The target is a HAD-superfamily hydrolase from Streptococcus. Its site consists of one face of a helix, bearing aliphatic side chains and histidines, together with neighbouring strands and loops that offer hydrogen-bonding groups.

Target sequence: MQIYDNDGNEANHKKILVFDLDGTIVYNGTNIEPMILEFLLSIQDSYEIIFASARPIRDMLPLLIDFQKNQLIGGNGSMIRKDNNISLVARIPEKAMITILHLIHKLDLDYIVDYSWDYSARIRDINNAILEKLDSGRLAENVNLAPSNVSKVILFNISRGMVANFEEMDCINVLYHEHVHELVITSKGVDKYSALTLLIDRKPYYAFGNDKNDIALLNNSEKGYAIEYSFNHSGNVQDITKNQMIDSLSKLDIFK

Starting minibinder sequence: DKRYRDDFASFFRAFAEKYRDEDDPFVDFALRLLAPKPNAADFTDEDFDRAFELFDAFVARLFA

Predicted complex (target, then binder):
């Protein structure tokens, strides 16, 4: 639908930018890279900026203190922030949670189970890097495990061979991160792109991402930038380096 | 460990509460033996094993 101003001109439509956090604009797990932050702040009146992350929105907020009203996508698309409201857009089905819990027990797995805000976590390795990201703002509680309202599950110390047990369930989406031996579970049909369509419908956008969970977001963008992550992407996606993100972000053609 | 057992007990209680009208040994066990108490004692390993055995049987019947 086209919207016209008082003079009959098409209303000014800001270009939409979607940024992944960890590995794209956050490299230390704790803050946005300062040079990138400075640029984003300089353009925020000219562009609509949306952030999308594997982190639940609870864990995005400490990174985004300068972007308190922006639309957000959290939990790999299981939750959104729109008009300052955080909502759960997908839940892992209870039947799947029962099977997941059974497998956690049989395989003796550590886990994080995210609800809409609180979480249940059992992580025996005190050196696990995830502990720096998990509720770093101390905004929520580590509550006892519950069967319902689960947005996302992370399972730790999973080998490739164990992943098959979860891939047999056709009601969930699984993303295996082999280099860190982590399995991320969300509801079927949920990713950063599906959540983005709830925020911006079919409007064009530009996207920045760096991992498996960004593939749909990047491929469906008008122009996408994959930061140090090579995959078989459509022609609208360009590979760039971390140094280009830090030193040359403002020079990209989409900002001209 | 204690966190693991507490989490599963919590899950089992919440699940059994949802199905409290079912006539099943798991529901009876979970609602009676896993109920939170003012001076709550941790589950024994035997309680946990029994709870899980009953849970598996209930789930198999419920979703058959």
């Amino acid at each position: 639908m086209q919207i016209y101003d008082n003079d009959g001109n098409e209303a000014n439509h800001k270009k939409i930018l979607v940024f992944d956090l960890d590995g794209t604009i956050v490299y230390n797990g704790t803050n946005i890279e300062p040079m990138i932050l400075e640029f984003l702040l300089s353009i925020q009146d000219s562009y609509e900026i949306i952030f999308a992350s594997a982190r639940p929105i609870r864990d995005m907020l400490p990174l985004l203190i300068d972007f308190q009203k922006n639309q957000l996508i959290g939990g790999n698309g299981s939750m959104i922030r729109k008009d300052n409201n955080i909502s759960l857009v997908a839940r892992i089905p209870e039947k799947a949670m029962i099977t997941i819990l059974h497998l956690i027990h049989k395989l003796d797995l550590d886990y994080i189970v995210d609800y809409s805000w609180d979480y249940s976590a059992r992580i025996r390795d005190i050196n696990n890097a995830i502990l720096e990201k998990l509720d770093s703002g101390r905004l929520a509680e580590n509550v006892n495990l519950a069967p319902s309202n689960v947005s996302k599950v992370i399972l730790f110390n999973i080998s490739r061979g164990m992943v098959a047990n979860f891939e047999e369930m056709d009601c969930i989406n699984v993303l295996y991160h082999e280099h860190v031996h982590e399995l991320v579970i969300t509801s079927k049909g949920v990713d950063k792109y599906s959540a983005l369509t709830l925020l911006i419908d079919r409007k064009p956008y530009y996207a920045f991402g760096n991992d498996k969970n960004d593939i749909a977001l990047l491929n469906n963008s008008e122009k996408g930038y994959a930061i140090e992550y090579s995959f078989n992407h459509s022609g609208n996606v360009q590979d760039i380096t971390k140094n280009q993100m830090i030193d040359s972000l403002s020079k990209l053609d989409i900002f001209k | 460990d204690k966190r693991y057992r507490d989490d599963f007990a919590s899950f089992f209680r919440a699940f059994a509460e949802k199905y409290r009208d079912e006539d099943d040994p798991f529901v009876d066990f979970a609602l009676r033996l896993l109920a939170p108490k003012p001076n709550a004692a941790d589950f024994t390993d035997e309680d946990f094993d029994r709870a899980f055995e009953l849970f598996d049987a209930f789930v198999a019947r419920l979703f058959a």

The 64-residue binder met this site mainly through its first and third helices. Each variant was made from the working design, the best so far, and compared with it. All structures and binding effects described here were computed, and none was measured.

## Position 52

The first variant had asparagine in place of Phe52, a third-helix residue that lay against the target's His105. The replacement sharply lowered predicted affinity and was discarded. No reliable pose emerged, but a small amide probably could not cover the histidine as an aromatic ring had.

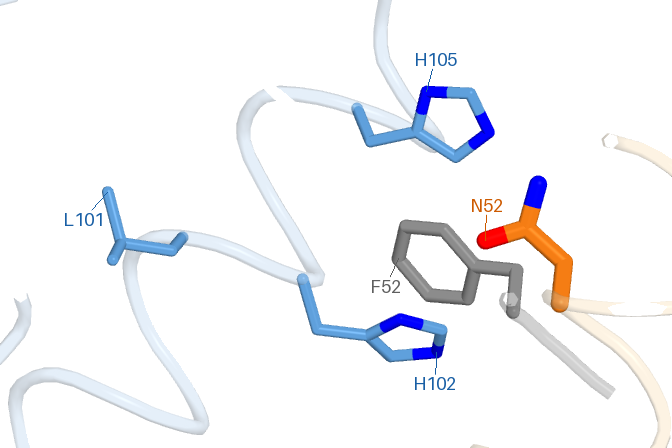
Asparagine (orange) in place of Phe52 (gray), with target residues Leu101, His102 and His105 in blue. These views use one predicted model apiece and draw its polar contacts as dashes; the description keeps to bonds found in a majority of the models.

## Position 11

Glutamine took the place of Phe11, whose ring reached from the first helix to the target's Ile98, Leu101, Leu145 and Pro147. This binder was predicted to be far looser than the working design, which stood. Its placement was uncertain, though a polar amide would plausibly suit this hydrophobic patch poorly.

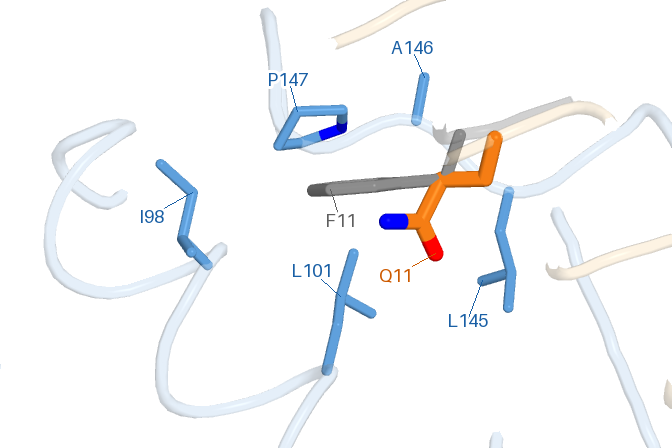
Glutamine in place of Phe11, with target residues Ile98, Leu101, Leu145 and Pro147.

## Position 3

Lysine replaced Arg3, a first-helix residue that rested on the target's Arg122 and hydrogen-bonded to its Asn142 and Val143 backbone. Predicted affinity for the target improved, and Lys3 was carried forward. Lysine kept the same partners, while the binder's Phe11 lost a backbone hydrogen bond to target Leu145, so the contacts did not explain the gain.

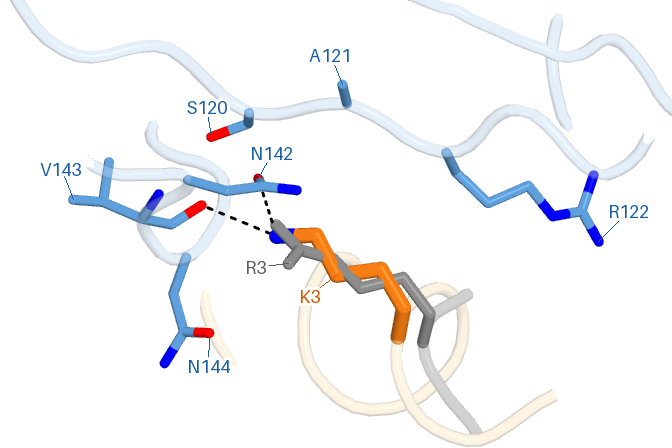
Lysine in place of Arg3, with target residues Arg122, Asn142 and Val143.

## Positions 4 and 10

The first helix received glutamate in place of Tyr4 and threonine in place of Ser10. Tyrosine had touched the target's Arg122 and hydrogen-bonded to its His105; serine had touched target Asn144 and bonded to the Leu145 backbone. Together the replacements greatly reduced computed affinity, and neither was kept. The complex could not be modelled with confidence, nor the loss assigned to either change.

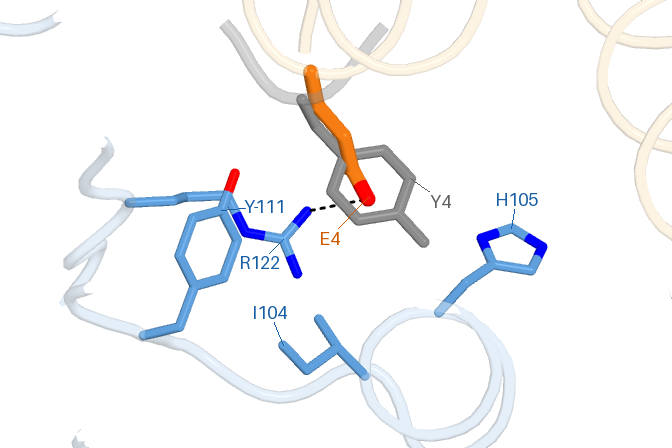
Glutamate in place of Tyr4, with target residues His105, Tyr111 and Arg122.

## Positions 4 and 10 again

Asparagine in place of Tyr4 and tryptophan in place of Ser10 altered the same contact points. This binder too was expected to be far looser, and was dropped. No dependable pose was obtained. Both pairs enlarged a serine close to the target's backbone, making crowding a possibility, but neither isolated that change.

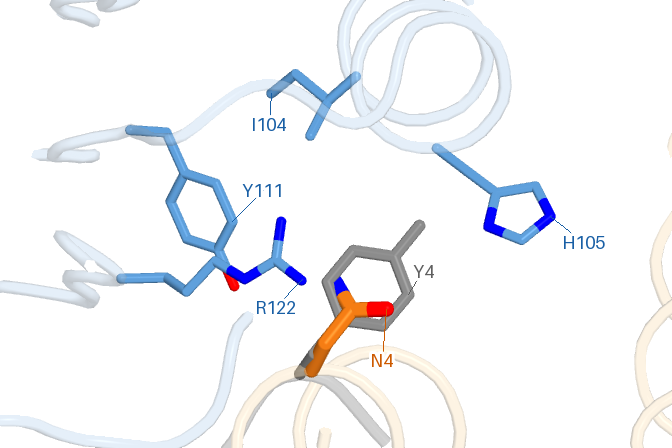
Asparagine in place of Tyr4, with target residues His105, Tyr111 and Arg122.

## Position 59

Tryptophan replaced Val59, which touched the target's Ile98 from the third helix. Predicted affinity was about maintained, and valine stayed. The indole spanned target Ile98, Thr99 and His102, hydrogen-bonding to the histidine. The binder's Phe55 lost contact with Ile98, however, which may have offset the added surface.

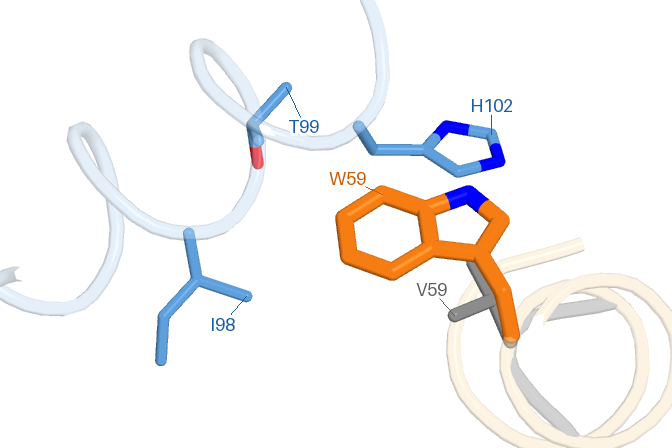
Tryptophan in place of Val59, the old binder overlaid on the new pose, with target Ile98, Thr99 and His102.

## Position 7

Phenylalanine took the place of Asp7, a first-helix residue that hydrogen-bonded to the target's Tyr111 and Leu145 backbone and lay against that leucine. The replacement cut predicted affinity severely and was set aside. The binding geometry was unresolved, but a phenyl ring cannot reproduce those hydrogen bonds, and their loss was a likely cause.

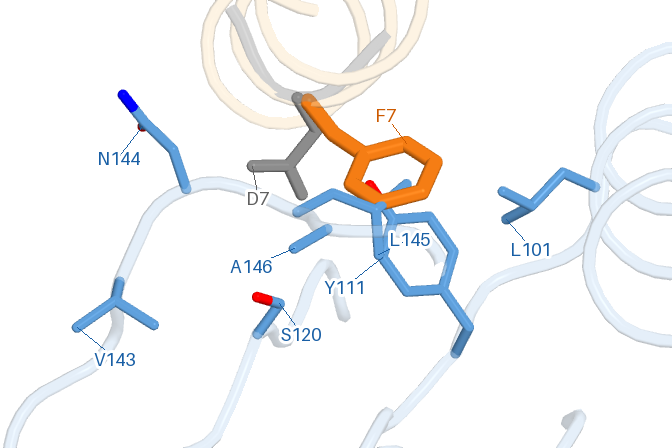
Phenylalanine in place of Asp7, the variant overlaid on the earlier pose, with target Tyr111, Ser120 and Leu145.

## Position 15

Valine replaced Phe15, which in the working design leaned from the first helix onto the target's Ile98. The binder was predicted to be far tighter and became the working design. Valine still touched Ile98, the binder's Tyr19 joined it there, and Val59 shifted from Ile98 to target His102. The smaller side chain may have let both helices settle more comfortably.

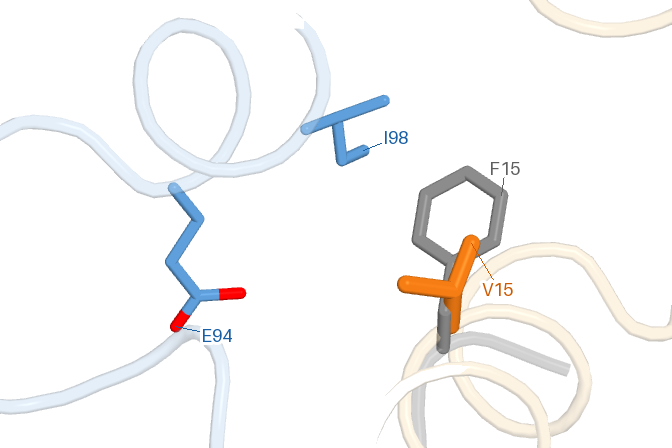
Valine in place of Phe15, with target residues Glu94 and Ile98.

## Positions 11 and 63

This variant combined valine in place of Phe11, on the hydrophobic patch, with asparagine in place of Phe63, which met the target's Lys95 and Ile98 from the third helix. Computed affinity improved, and both were carried forward.

Val11 retained target Leu101 and Leu145 but not Ile98 or Pro147, and Asn63 hydrogen-bonded to target Thr99. Elsewhere on the binder, Phe8 reached Leu145, Leu62 took over Lys95 and Ile98, and Tyr19 left Ile98. Neighbours apparently compensated for the missing rings, though neither replacement could be credited alone.

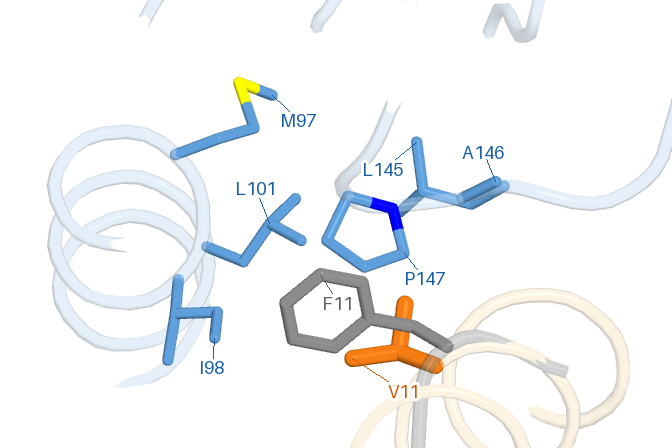
Valine in place of Phe11, with target residues Ile98, Leu101, Leu145 and Pro147.

## Position 8

Tryptophan replaced Phe8, a first-helix residue seated among the target's Leu101, Ile104, His105 and Leu145. The change left predicted affinity much as it was, and phenylalanine remained. Tryptophan touched only Leu101 and His105, suggesting that an aromatic ring across these residues sufficed.

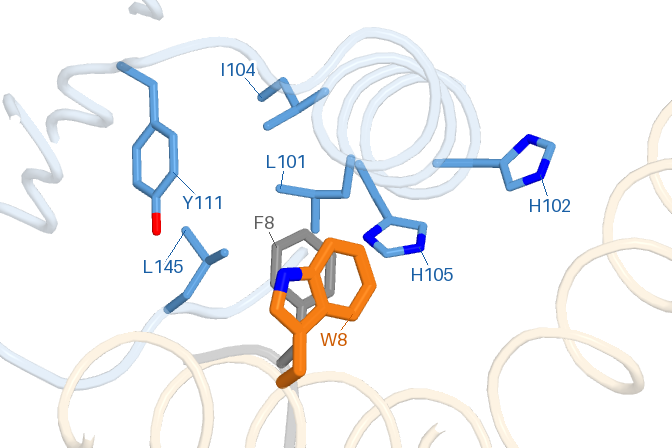
Tryptophan in place of Phe8, with target residues Leu101, Ile104, His105 and Leu145.

## Position 4

Threonine stood in place of Tyr4, which hydrogen-bonded to the target's His105 and lay on its Arg122. The binder was predicted to be on par with the working design and was not adopted. Thr4 hydrogen-bonded to Arg122 and the binder's Lys3 to target Ser120, while binder Asp1 lost its salt bridge to Arg122. These polar exchanges perhaps cancelled out.

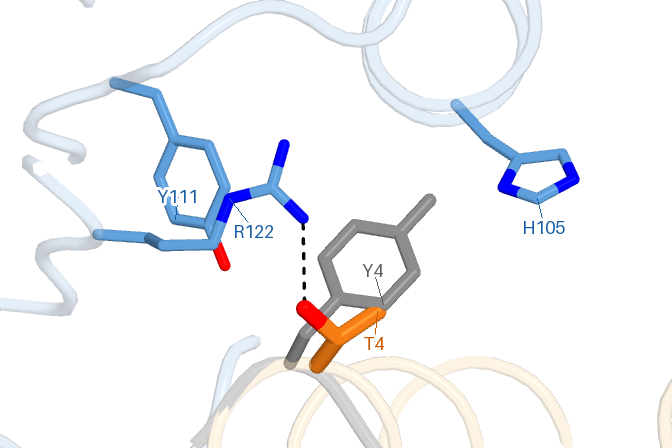
Threonine in place of Tyr4, with target residues His105, Tyr111 and Arg122.

## Positions 4 and 15

Phenylalanine in place of Tyr4 removed the hydroxyl beside the target's His105, and leucine in place of Val15 lengthened the side chain on target Ile98. Modelled affinity held roughly steady, and neither was retained. Phe4 lay against target His105 and Arg122, Leu15 added target Pro147, and the binder's Lys3 and Asp7 bonded to target Ser120. The tyrosine's hydrogen bond seemed dispensable in this combination.

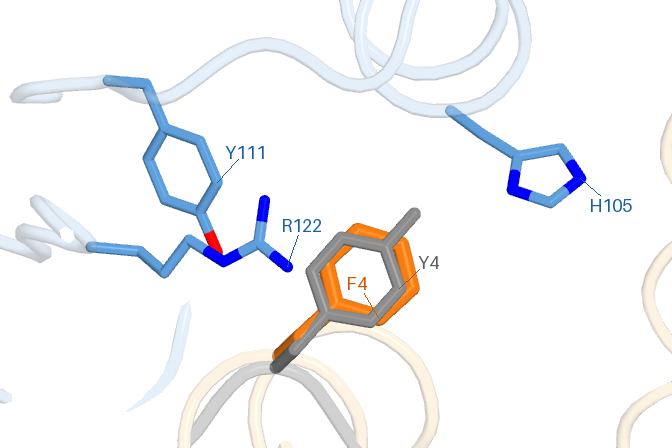
Phenylalanine in place of Tyr4, with target residues His105, Tyr111 and Arg122.

## Position 55

Tyrosine replaced Phe55, which covered the target's Ile98 and His102 from the third helix. This made little difference to predicted affinity, so phenylalanine stayed. Tyrosine preserved both contacts and hydrogen-bonded to the Ile98 backbone, possibly just repaying the cost of stripping water from its hydroxyl.

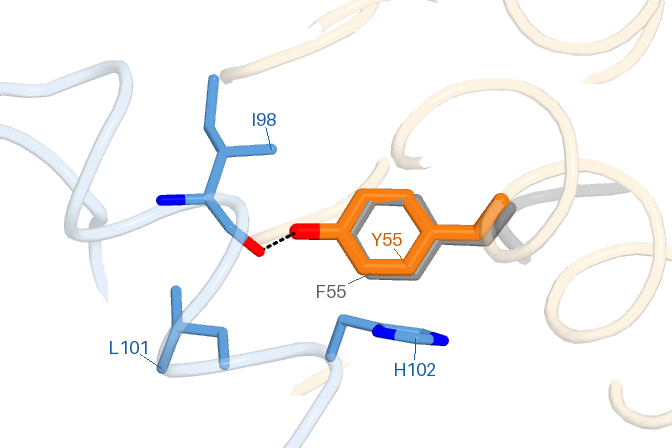
Tyrosine in place of Phe55, with target residues Ile98, Leu101 and His102.

## Position 6

Leucine took the place of Asp6, a first-helix residue that only grazed the target's Asn144. The binder was expected to hold about as tightly as before, and aspartate remained. Leucine's contact was equally marginal, so the position probably faced mostly solvent.

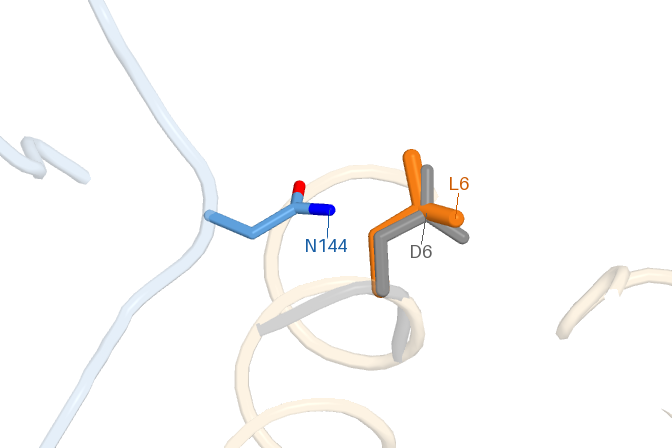
Leucine in place of Asp6, with target residue Asn144.

## Position 4 again

Leucine replaced Tyr4, the partner of the target's His105 and Arg122. Predicted affinity was essentially maintained, and tyrosine stayed. Leucine kept the Arg122 contact without the bond to His105, while the binder's Lys3 and Asp7 gained hydrogen bonds to target Ser120 that may have compensated.

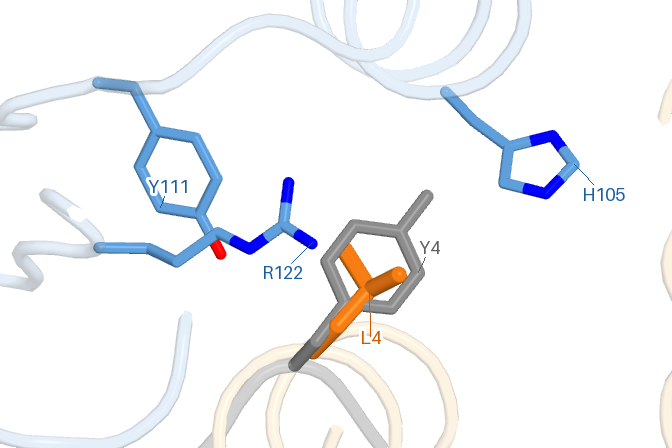
Leucine in place of Tyr4, with target residues His105, Tyr111 and Arg122.

## The resulting design

The best design carried Lys3, Val11, Val15 and Asn63. It was predicted to bind far better than the starting binder, through a confidently modelled interface.

Final sequence: DKKYRDDFASVFRAVAEKYRDEDDPFVDFALRLLAPKPNAADFTDEDFDRAFELFDAFVARLNA

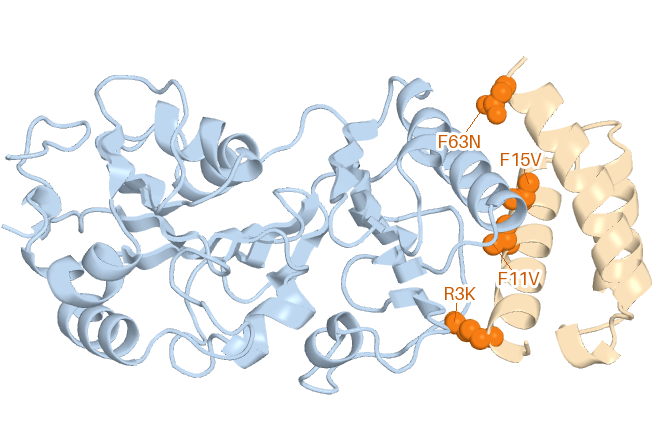
The final complex, with the target pale blue, the binder pale orange and side chains that differ from the start as orange spheres.

## What the predictions favored

The predictions favored a hydrophobic first-helix face of moderate bulk against the target's Ile98, Leu101 and Leu145: an aromatic ring at binder position 8, valine rather than phenylalanine at 15, and a nonpolar residue at 11, where valine was tested only alongside Asn63. On the third helix they favored aromatic rings at 52, against target His105, and at 55, against target Ile98 and His102. Along the target's loop, the preferred binder residues were lysine at 3, a hydrogen-bonding aspartate at 7 and, less certainly, serine at 10.

Binder position 4 tolerated threonine or leucine, and position 6 tolerated leucine, while extra bulk at 8, 55 or 59 brought no clear predicted gain. The changes to avoid were polar amides at 11 or 52, phenylalanine at 7, and glutamate or asparagine at 4 paired with a larger residue at 10.